Q: The target is transcription elongation factor GreA from the Patescibacteria group: MQVPIRKGGKYTNTPKDPYITQERYNALEAEIVSIKKRRPAVIEETQAHAAMGDFSENVEYQLAKRKLRGMNGAIERIEKELKNAIIIPKDAKTDQVRIGHTVDILFNGKEKTFTILGANEADPAKRIISHLSPIGESLLGKKVGETFDAQINDKIIPCEIVHINSYIKK

The starting minibinder is: SSLLYTIYDQLILAEDEVEDMSAEEAIAYIYEQFEKMLRQIVEAADEEEEDEEEIEELIQILLEWFQRLLEEVEEEKEHQ

Co-folded model of the target and the binder:
């Protein structure tokens, strides 16, 4: 987990949440392969613009170099995420809420479904939450029928666990 | 870190509250929540020395949420 209060740590390589799905892991592998396949053509483009030696070459050369640096940066970021990855299990027991589960709950008296994954895959619009969020943390370890209060800002939201499934159920 | 997760939970709660509102009430509420959360992000950036990448990501997430939710509410208003 990154430590946001650490002074002078703007570019520290503090590990982020390592939990990702196999699906994200596979997507990252495919993306890095794709970038590496396209990279030689960008290198040739950069060299061709450097050889032209005029004003138009100067601008196009700088744009090509920026594109190449972007590709190199993406490769580095993806390799780091893959190296640190911990795969979220698809078959965790549903005797209690765990990361990798989709949970049906009564949230403020209304039925809602939350999926608990790692921070890199959280999407509040789809109610995919991190196991590290206040709602996610309050759900972990809960059993069907268990009630609890989630605190969001200054509001206390009554909740009850209705059903626990794997995130893959569909 | 904790700001990202707090904002995410607030987005979830705001969407839940909008479900119980008229279109006019929802629009006003969405603007109010957007301003509140944006202020929280800006204050965290100034005081806590949060990661610039995390701050930029939070602002982008908030903007996408704002645009999407307003669009959904406007569509409901037109089909009333």
């Amino acid at each position: 987990m990154q430590v946001p209060i650490r002074k002078g740590g703007k570019y520290t390589n503090t590990p982020k949440d390592p939990y990702i799905t196999q699906e994200r892991y596979n997507a990252l592998e495919a993306e890095i392969v794709s970038i590496k396949k396209r990279r030689p053509a960008v290198i040739e483009e950069t060299q061709a613009h450097a050889a032209m030696g005029d004003f138009s070459e100067n601008v196009e050369y700088q744009l090509a170099k920026r594109k190449l640096r972007g590709m190199n940066g993406a490769i580095e970021r993806i390799e780091k995420e893959l190296k640190n990855a911990i795969i979220i299990p698809k078959d965790a027991k549903t005797d209690q809420v765990r990361i990798g589960h989709t949970v049906d709950i009564l949230f403020n008296g209304k039925e809602k479904t939350f999926t608990i994954l790692g921070a890199n895959e959280a999407d509040p619009a789809k109610r995919i939450i991190s196991h590290l969020s206040p709602i996610g943390e309050s759900l972990l370890g809960k059993k069907v029928g268990e009630t609890f209060d989630a605190q969001i800002n200054d509001k206390i939201i009554p909740c009850e666990i209705v059903h626990i499934n794997s995130y893959i159920k569909k | 870190s904790s700001l990202l997760y707090t904002i995410y939970d607030q987005l979830i709660l705001a969407e839940d509250e909008v479900e119980d509102m008229s279109a006019e009430e929802a629009i006003a509420y969405i603007y109010e929540q957007f301003e509140k959360m944006l202020r929280q992000i800006v204050e965290a950036a100034d005081e806590e020395e949060e990661d610039e990448e995390e701050i930029e990501e939070l602002i982008q997430i908030l903007l996408e949420w704002f645009q999407r939710l307003l669009e959904e509410v406007e569509e409901e208003k037109e089909h009333q």

A: All structures and outcomes here are model predictions, untested by experiment.

Q: Do the binder mutations Ser2→Tyr, Leu4→Arg and Thr6→Met leave affinity intact?

A: Predicted affinity actually rises sharply, making this the baseline. None of these first-helix positions had a steady contact. Now the pose shifts, Met6 packs against target Pro134, Ile152 and Asn153, Tyr2 grazes Pro134, and Arg4 stays free. Methionine's greater reach may help, but the mutations are not separated.

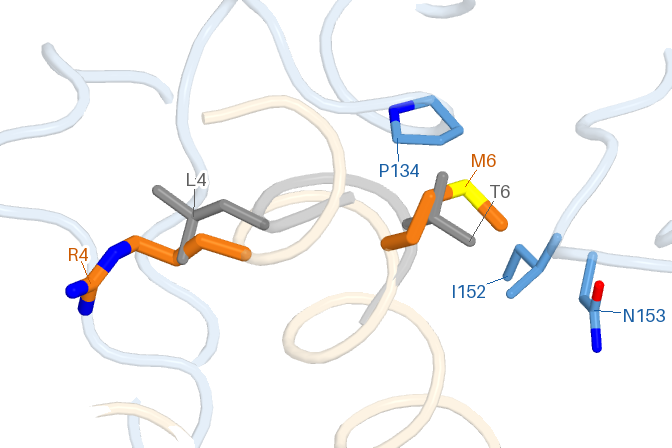
Thr6→Met and Leu4→Arg with target Pro134, Ile152 and Asn153 (old side chains gray, new orange, target blue). Throughout, dashed lines are the polar contacts of just the one model drawn; only those that persist from model to model count as bonds in the text.

Q: Up, down or flat: binding after Asp9→Leu, Asp16→Glu and Arg68→Leu?

A: Far down in the prediction, with no reliable pose. Binder Asp9 hydrogen-bonded to target Ser133 and the Ile135 backbone, which leucine's side chain cannot do. That is a plausible cause, though Asp16, paired with target Lys110 and Lys112, also changes.

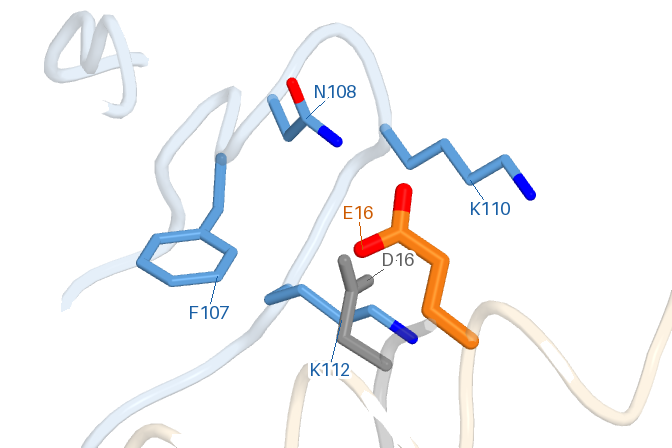
Asp16→Glu with target Phe107, Asn108, Lys110 and Lys112.

Q: Does Trp65→Phe weaken or strengthen the association?

A: It is predicted to strengthen it and is kept. Tryptophan, in the binder's third helix, made no lasting contact, whereas phenylalanine rests on target Pro124 and Ala125. The smaller ring seems to fit this nonpolar patch better.

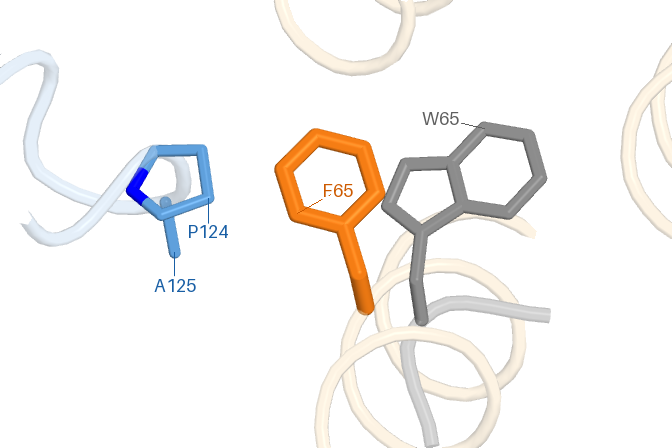
Trp65→Phe with target Pro124 and Ala125.

Q: Do Tyr5→Val, Asp16→Asn and Asp20→Trp cost us any binding?

A: Yes, modelled binding drops, so the baseline stays. Of the target's Ala119, Ser130, Leu132 and Ser133, which tyrosine covered, short valine reaches only Ser133. The other mutations remove salt bridges to target Lys110 and Lys112. Any of these losses could contribute.

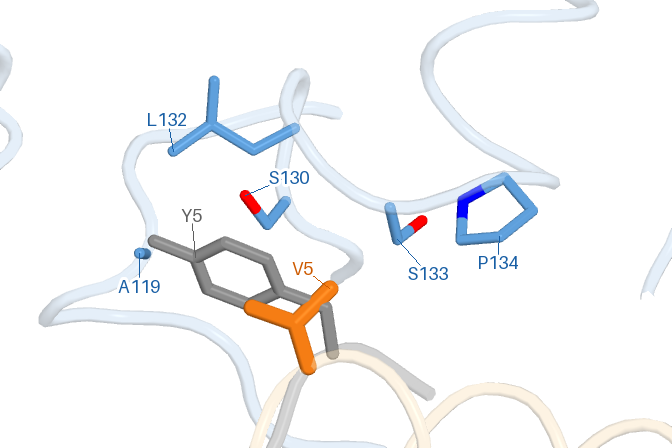
Tyr5→Val with target Ala119, Ser130, Leu132 and Ser133.

Q: Do Asp9→Ser, Glu19→Ile and Asp20→Glu make the binder stick better?

A: No, predicted binding is far worse, without a dependable pose. Serine may be too short to replace Asp9's hydrogen bonds, and isoleucine cannot form Glu19's salt bridges to target Lys110, Lys112 and Arg127.

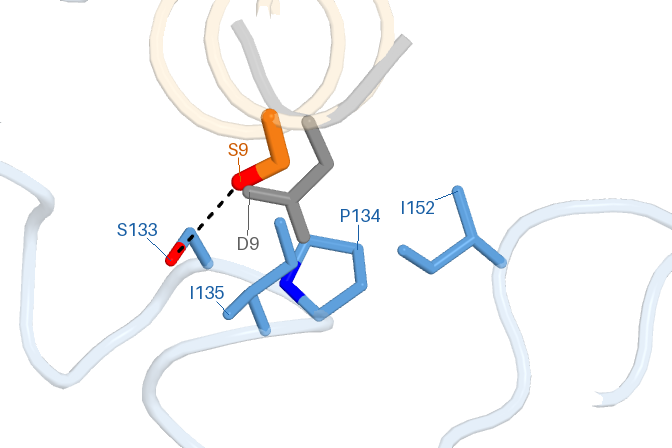
Asp9→Ser with target Ser133, Pro134, Ile135 and Ile152.

Q: Does Asp9→Phe alone leave affinity intact?

A: No, computed affinity falls steeply. The ring packs among target Phe107, Phe114, Ile129, Ile135 and Ile152, but aspartate's hydrogen bonds vanish and the pose shifts. Added hydrophobic contact apparently cannot replace that polar anchor.

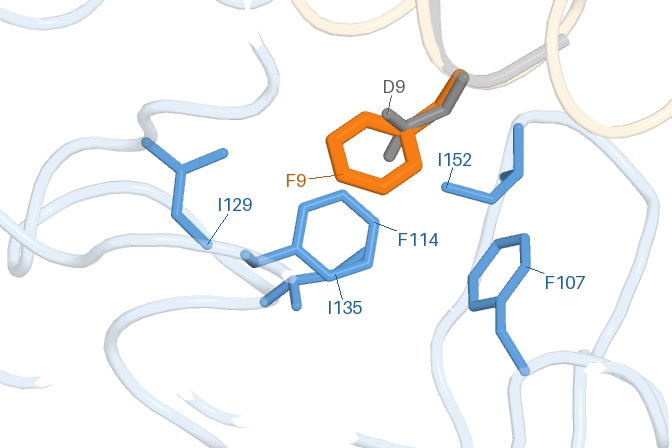
Asp9→Phe, with the old binder laid onto the new pose, near target Phe107, Phe114, Ile129, Ile135 and Ile152.

Q: Up, down or flat after Tyr8→Leu, Glu47→Gln and Glu53→Asn?

A: Predicted flat, so they are not kept. Leucine holds tyrosine's contact with target Pro124 while losing Ala122, suggesting a ring is optional. The other positions have little or no target contact.

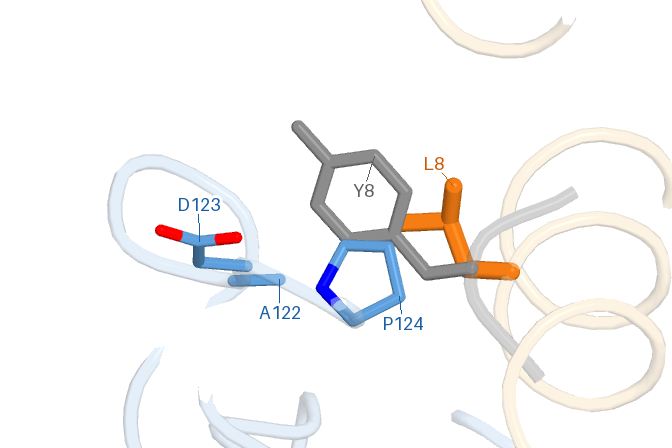
Tyr8→Leu with target Ala122 and Pro124.

Q: Do Tyr8→Phe, Lys36→Phe and Glu49→Tyr weaken or strengthen the association?

A: Neither, by the prediction, and the baseline stands. Phenylalanine at 8 still covers target Ala122 and Pro124, so the hydroxyl looks dispensable. Position 36 still just brushes target Asn153, and Tyr49, in a binder loop, meets target Lys7 without evident benefit.

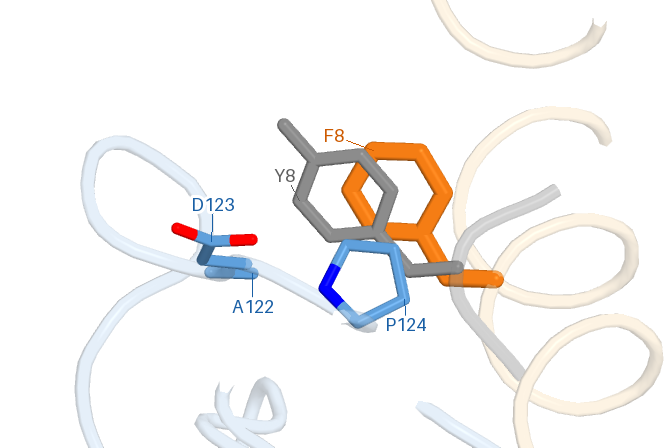
Tyr8→Phe with target Ala122 and Pro124.

Q: Do Gln10→Met, Asp16→Ile and Gln40→Met cost us anything?

A: No, predicted binding improves, and they join the baseline. Ile16 gives up aspartate's salt bridges and its hydrogen bond to target Asn108, but keeps the backbone hydrogen bond to Lys110 and packs on Phe107, Lys112 and now Arg127. Lysine and arginine have nonpolar stems that may suit it. Met10 lies against target Asn153 without glutamine's hydrogen bond, and Met40 only skims it. The gain belongs to the group.

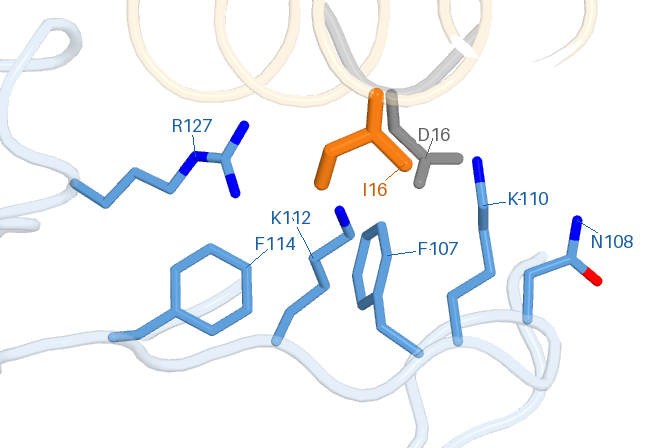
Asp16→Ile with target Phe107, Lys110, Lys112 and Arg127.

Q: Do Asp9→Ile, Ile12→Met and Met40→Thr make it stick better?

A: No, modelled binding is much worse, in a different pose. Ile9 touches only target Pro134 and makes no hydrogen bonds. Met12 keeps target Phe114 but trades Pro124 for Phe107 and Ile152, while Thr40 loses a faint contact. The missing aspartate is again a likely contributor.

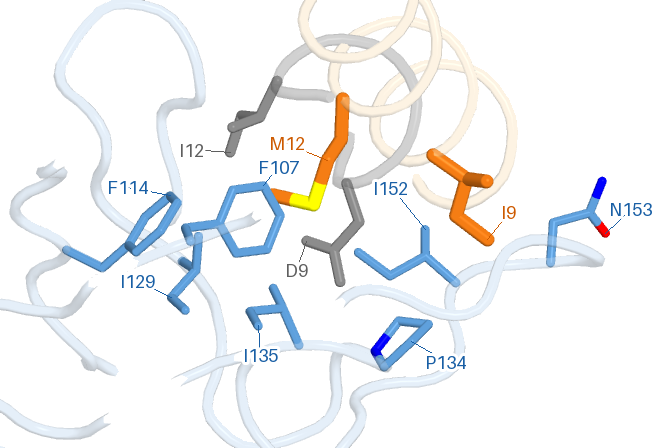
Ile12→Met and Asp9→Ile with target Phe107, Phe114, Pro134 and Ile152.

Q: Does Tyr29→Phe leave affinity intact?

A: Yes, predicted affinity holds, and the baseline is unchanged. This second-helix tyrosine only grazed target Lys155, so losing that touch seems unimportant.

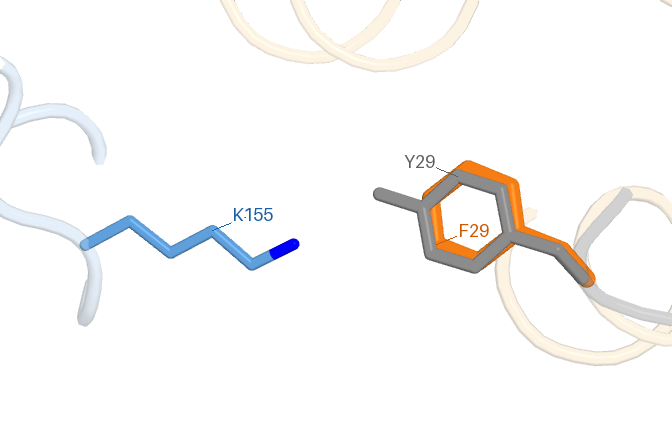
Tyr29→Phe with target Lys155.

Q: Up, down or flat after Leu11→Met?

A: Flat in the model, so leucine stays. Either side chain packs on target Pro124, as might be expected of similarly sized nonpolar residues.

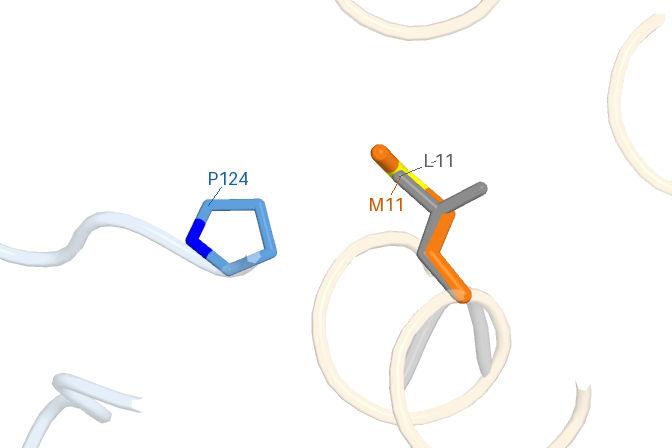
Leu11→Met with target Pro124.

Q: Does Glu15→Ala weaken or strengthen the association?

A: It weakens the predicted association greatly, leaving no convincing pose. Glutamate formed a salt bridge with target Arg127, which alanine cannot. With nothing else mutated, this points to an important charge pair.

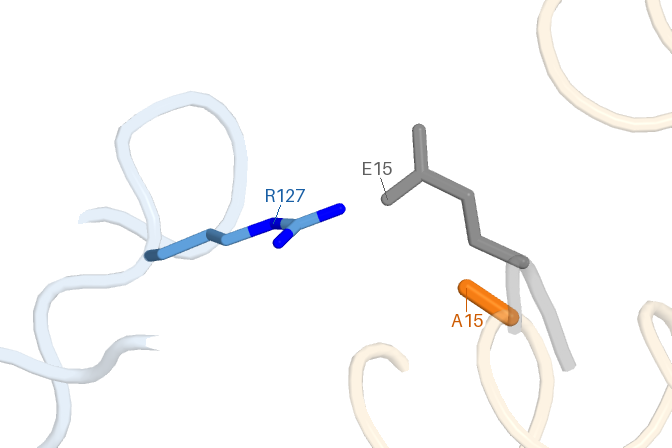
Glu15→Ala with target Arg127.

Q: Do Asp9→Glu, Asp20→Asn and Arg68→Tyr cost us binding?

A: Yes, predicted binding declines. Glu9 preserves the hydrogen bonds to target Ser133 and Ile135, and Tyr68 settles closer onto Ala125. However, Asn20 turns a salt bridge with target Lys110 into a hydrogen bond, binder Glu19 loses that lysine, and binder Met6 leaves target Pro134 and Ile152. Either the longer acid or the lost charge could be responsible.

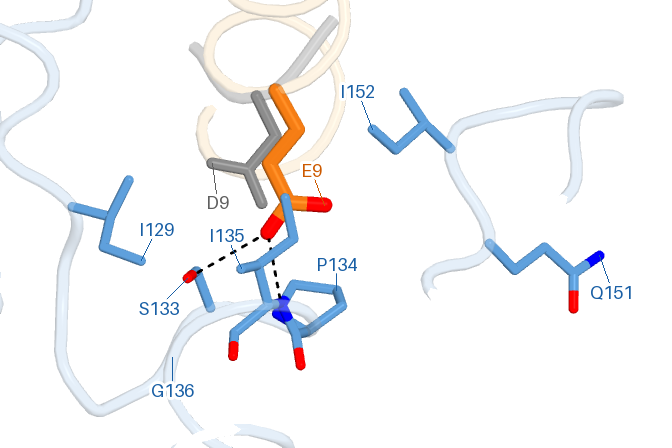
Asp9→Glu with target Ser133, Pro134, Ile135 and Ile152.

Q: Do Tyr5→Met, Glu48→Asn and Glu50→Leu make it stick better?

A: No, computed binding stays about level, so they are set aside. Methionine keeps target Ser133 and exchanges Ala119 and Leu132 for Ser130, suggesting some latitude here. The loop positions had little contact to lose.

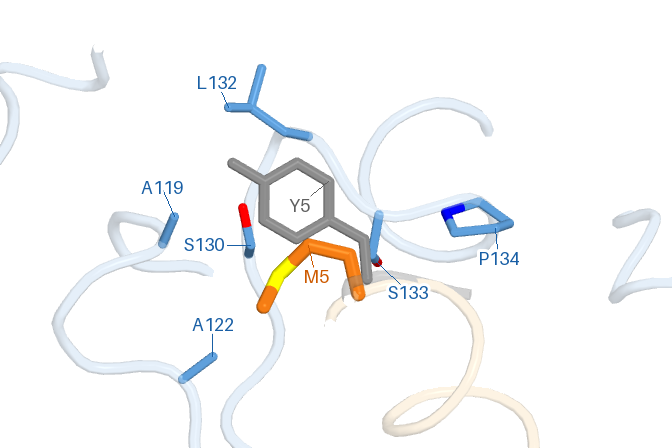
Tyr5→Met with target Ala119, Ser130, Leu132 and Ser133.

Q: Does Leu11→Lys leave affinity intact?

A: No, predicted affinity drops. Lysine scarcely reaches target Pro124, and binder Phe65 also comes away from Pro124 and Ala125. Since methionine was tolerated, charge probably disrupts this nonpolar cluster.

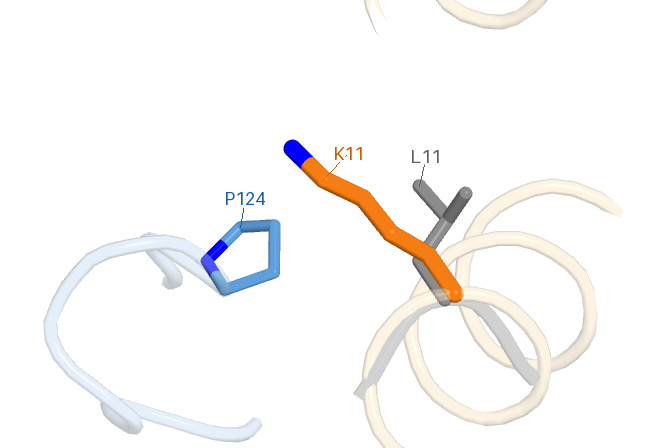
Leu11→Lys with target Pro124.

Q: Up, down or flat after Asp9→Asn, Met10→Gln and Glu15→Gln?

A: Far down in the prediction, with no trustworthy pose. Amides replace the acids that engaged target Ser133, Ile135 and Arg127, and position 10, beside target Asn153, reverts to glutamine. Similar shape without charge seems insufficient, though we cannot tell which acid matters more.

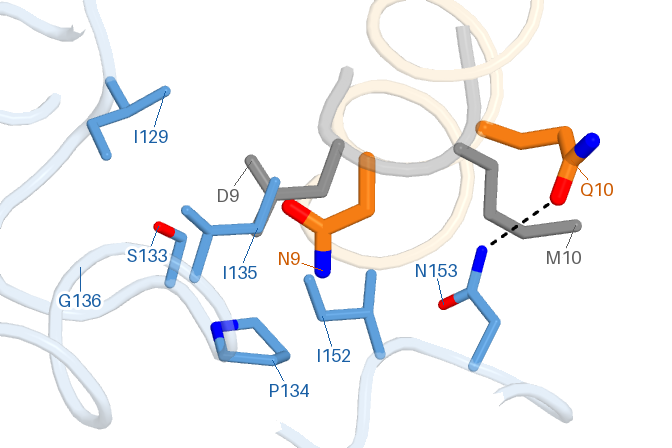
Asp9→Asn and Met10→Gln with target Ser133, Ile135 and Asn153.

Q: Which design comes out best?

A: The baseline carrying Ser2→Tyr, Leu4→Arg, Thr6→Met, Gln10→Met, Asp16→Ile, Gln40→Met and Trp65→Phe. It has a confidently modelled interface and is predicted to bind far better than the start.

Its sequence is: SYLRYMIYDMLILAEIEVEDMSAEEAIAYIYEQFEKMLRMIVEAADEEEEDEEEIEELIQILLEFFQRLLEEVEEEKEHQ

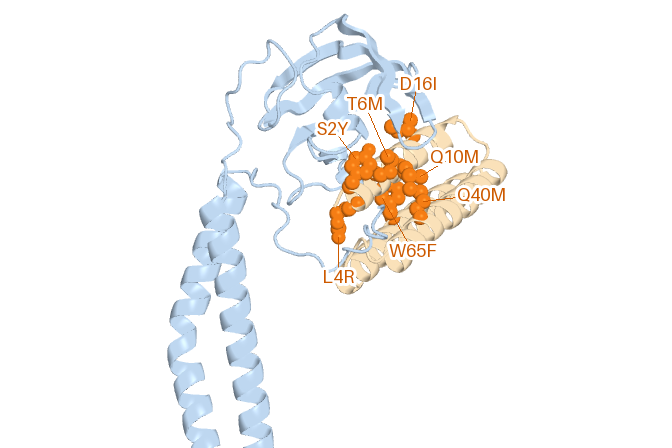
The final complex, with the target pale blue, the binder pale orange and side chains that differ from the start as orange spheres.

Q: What does this target want from a binder?

A: The predictions favor a first helix that combines acidic anchors with nonpolar packing. They favor Asp9 against target Ser133 and the Ile135 backbone, and Glu15 against target Arg127. Every step replacing either fares worse. Binder Glu17, Glu19 and Asp20 add salt bridges to target Lys155, Lys110 and Lys112, though their individual worth is unresolved.

Around target Pro124, they favor leucine or methionine at binder position 11, phenylalanine at 65, and an aromatic residue or leucine at 8. Binder Ile12 and Leu13 cover target Phe114, Phe107 and Ile152, while position 5 accepts tyrosine or methionine. Met6, Met10 and Ile16 add packing, but each arrives within a group of mutations.

The predictions argue against removing the acids at 9 and 15, placing lysine at 11, or trading Asp9's hydrogen bonds for hydrophobic bulk.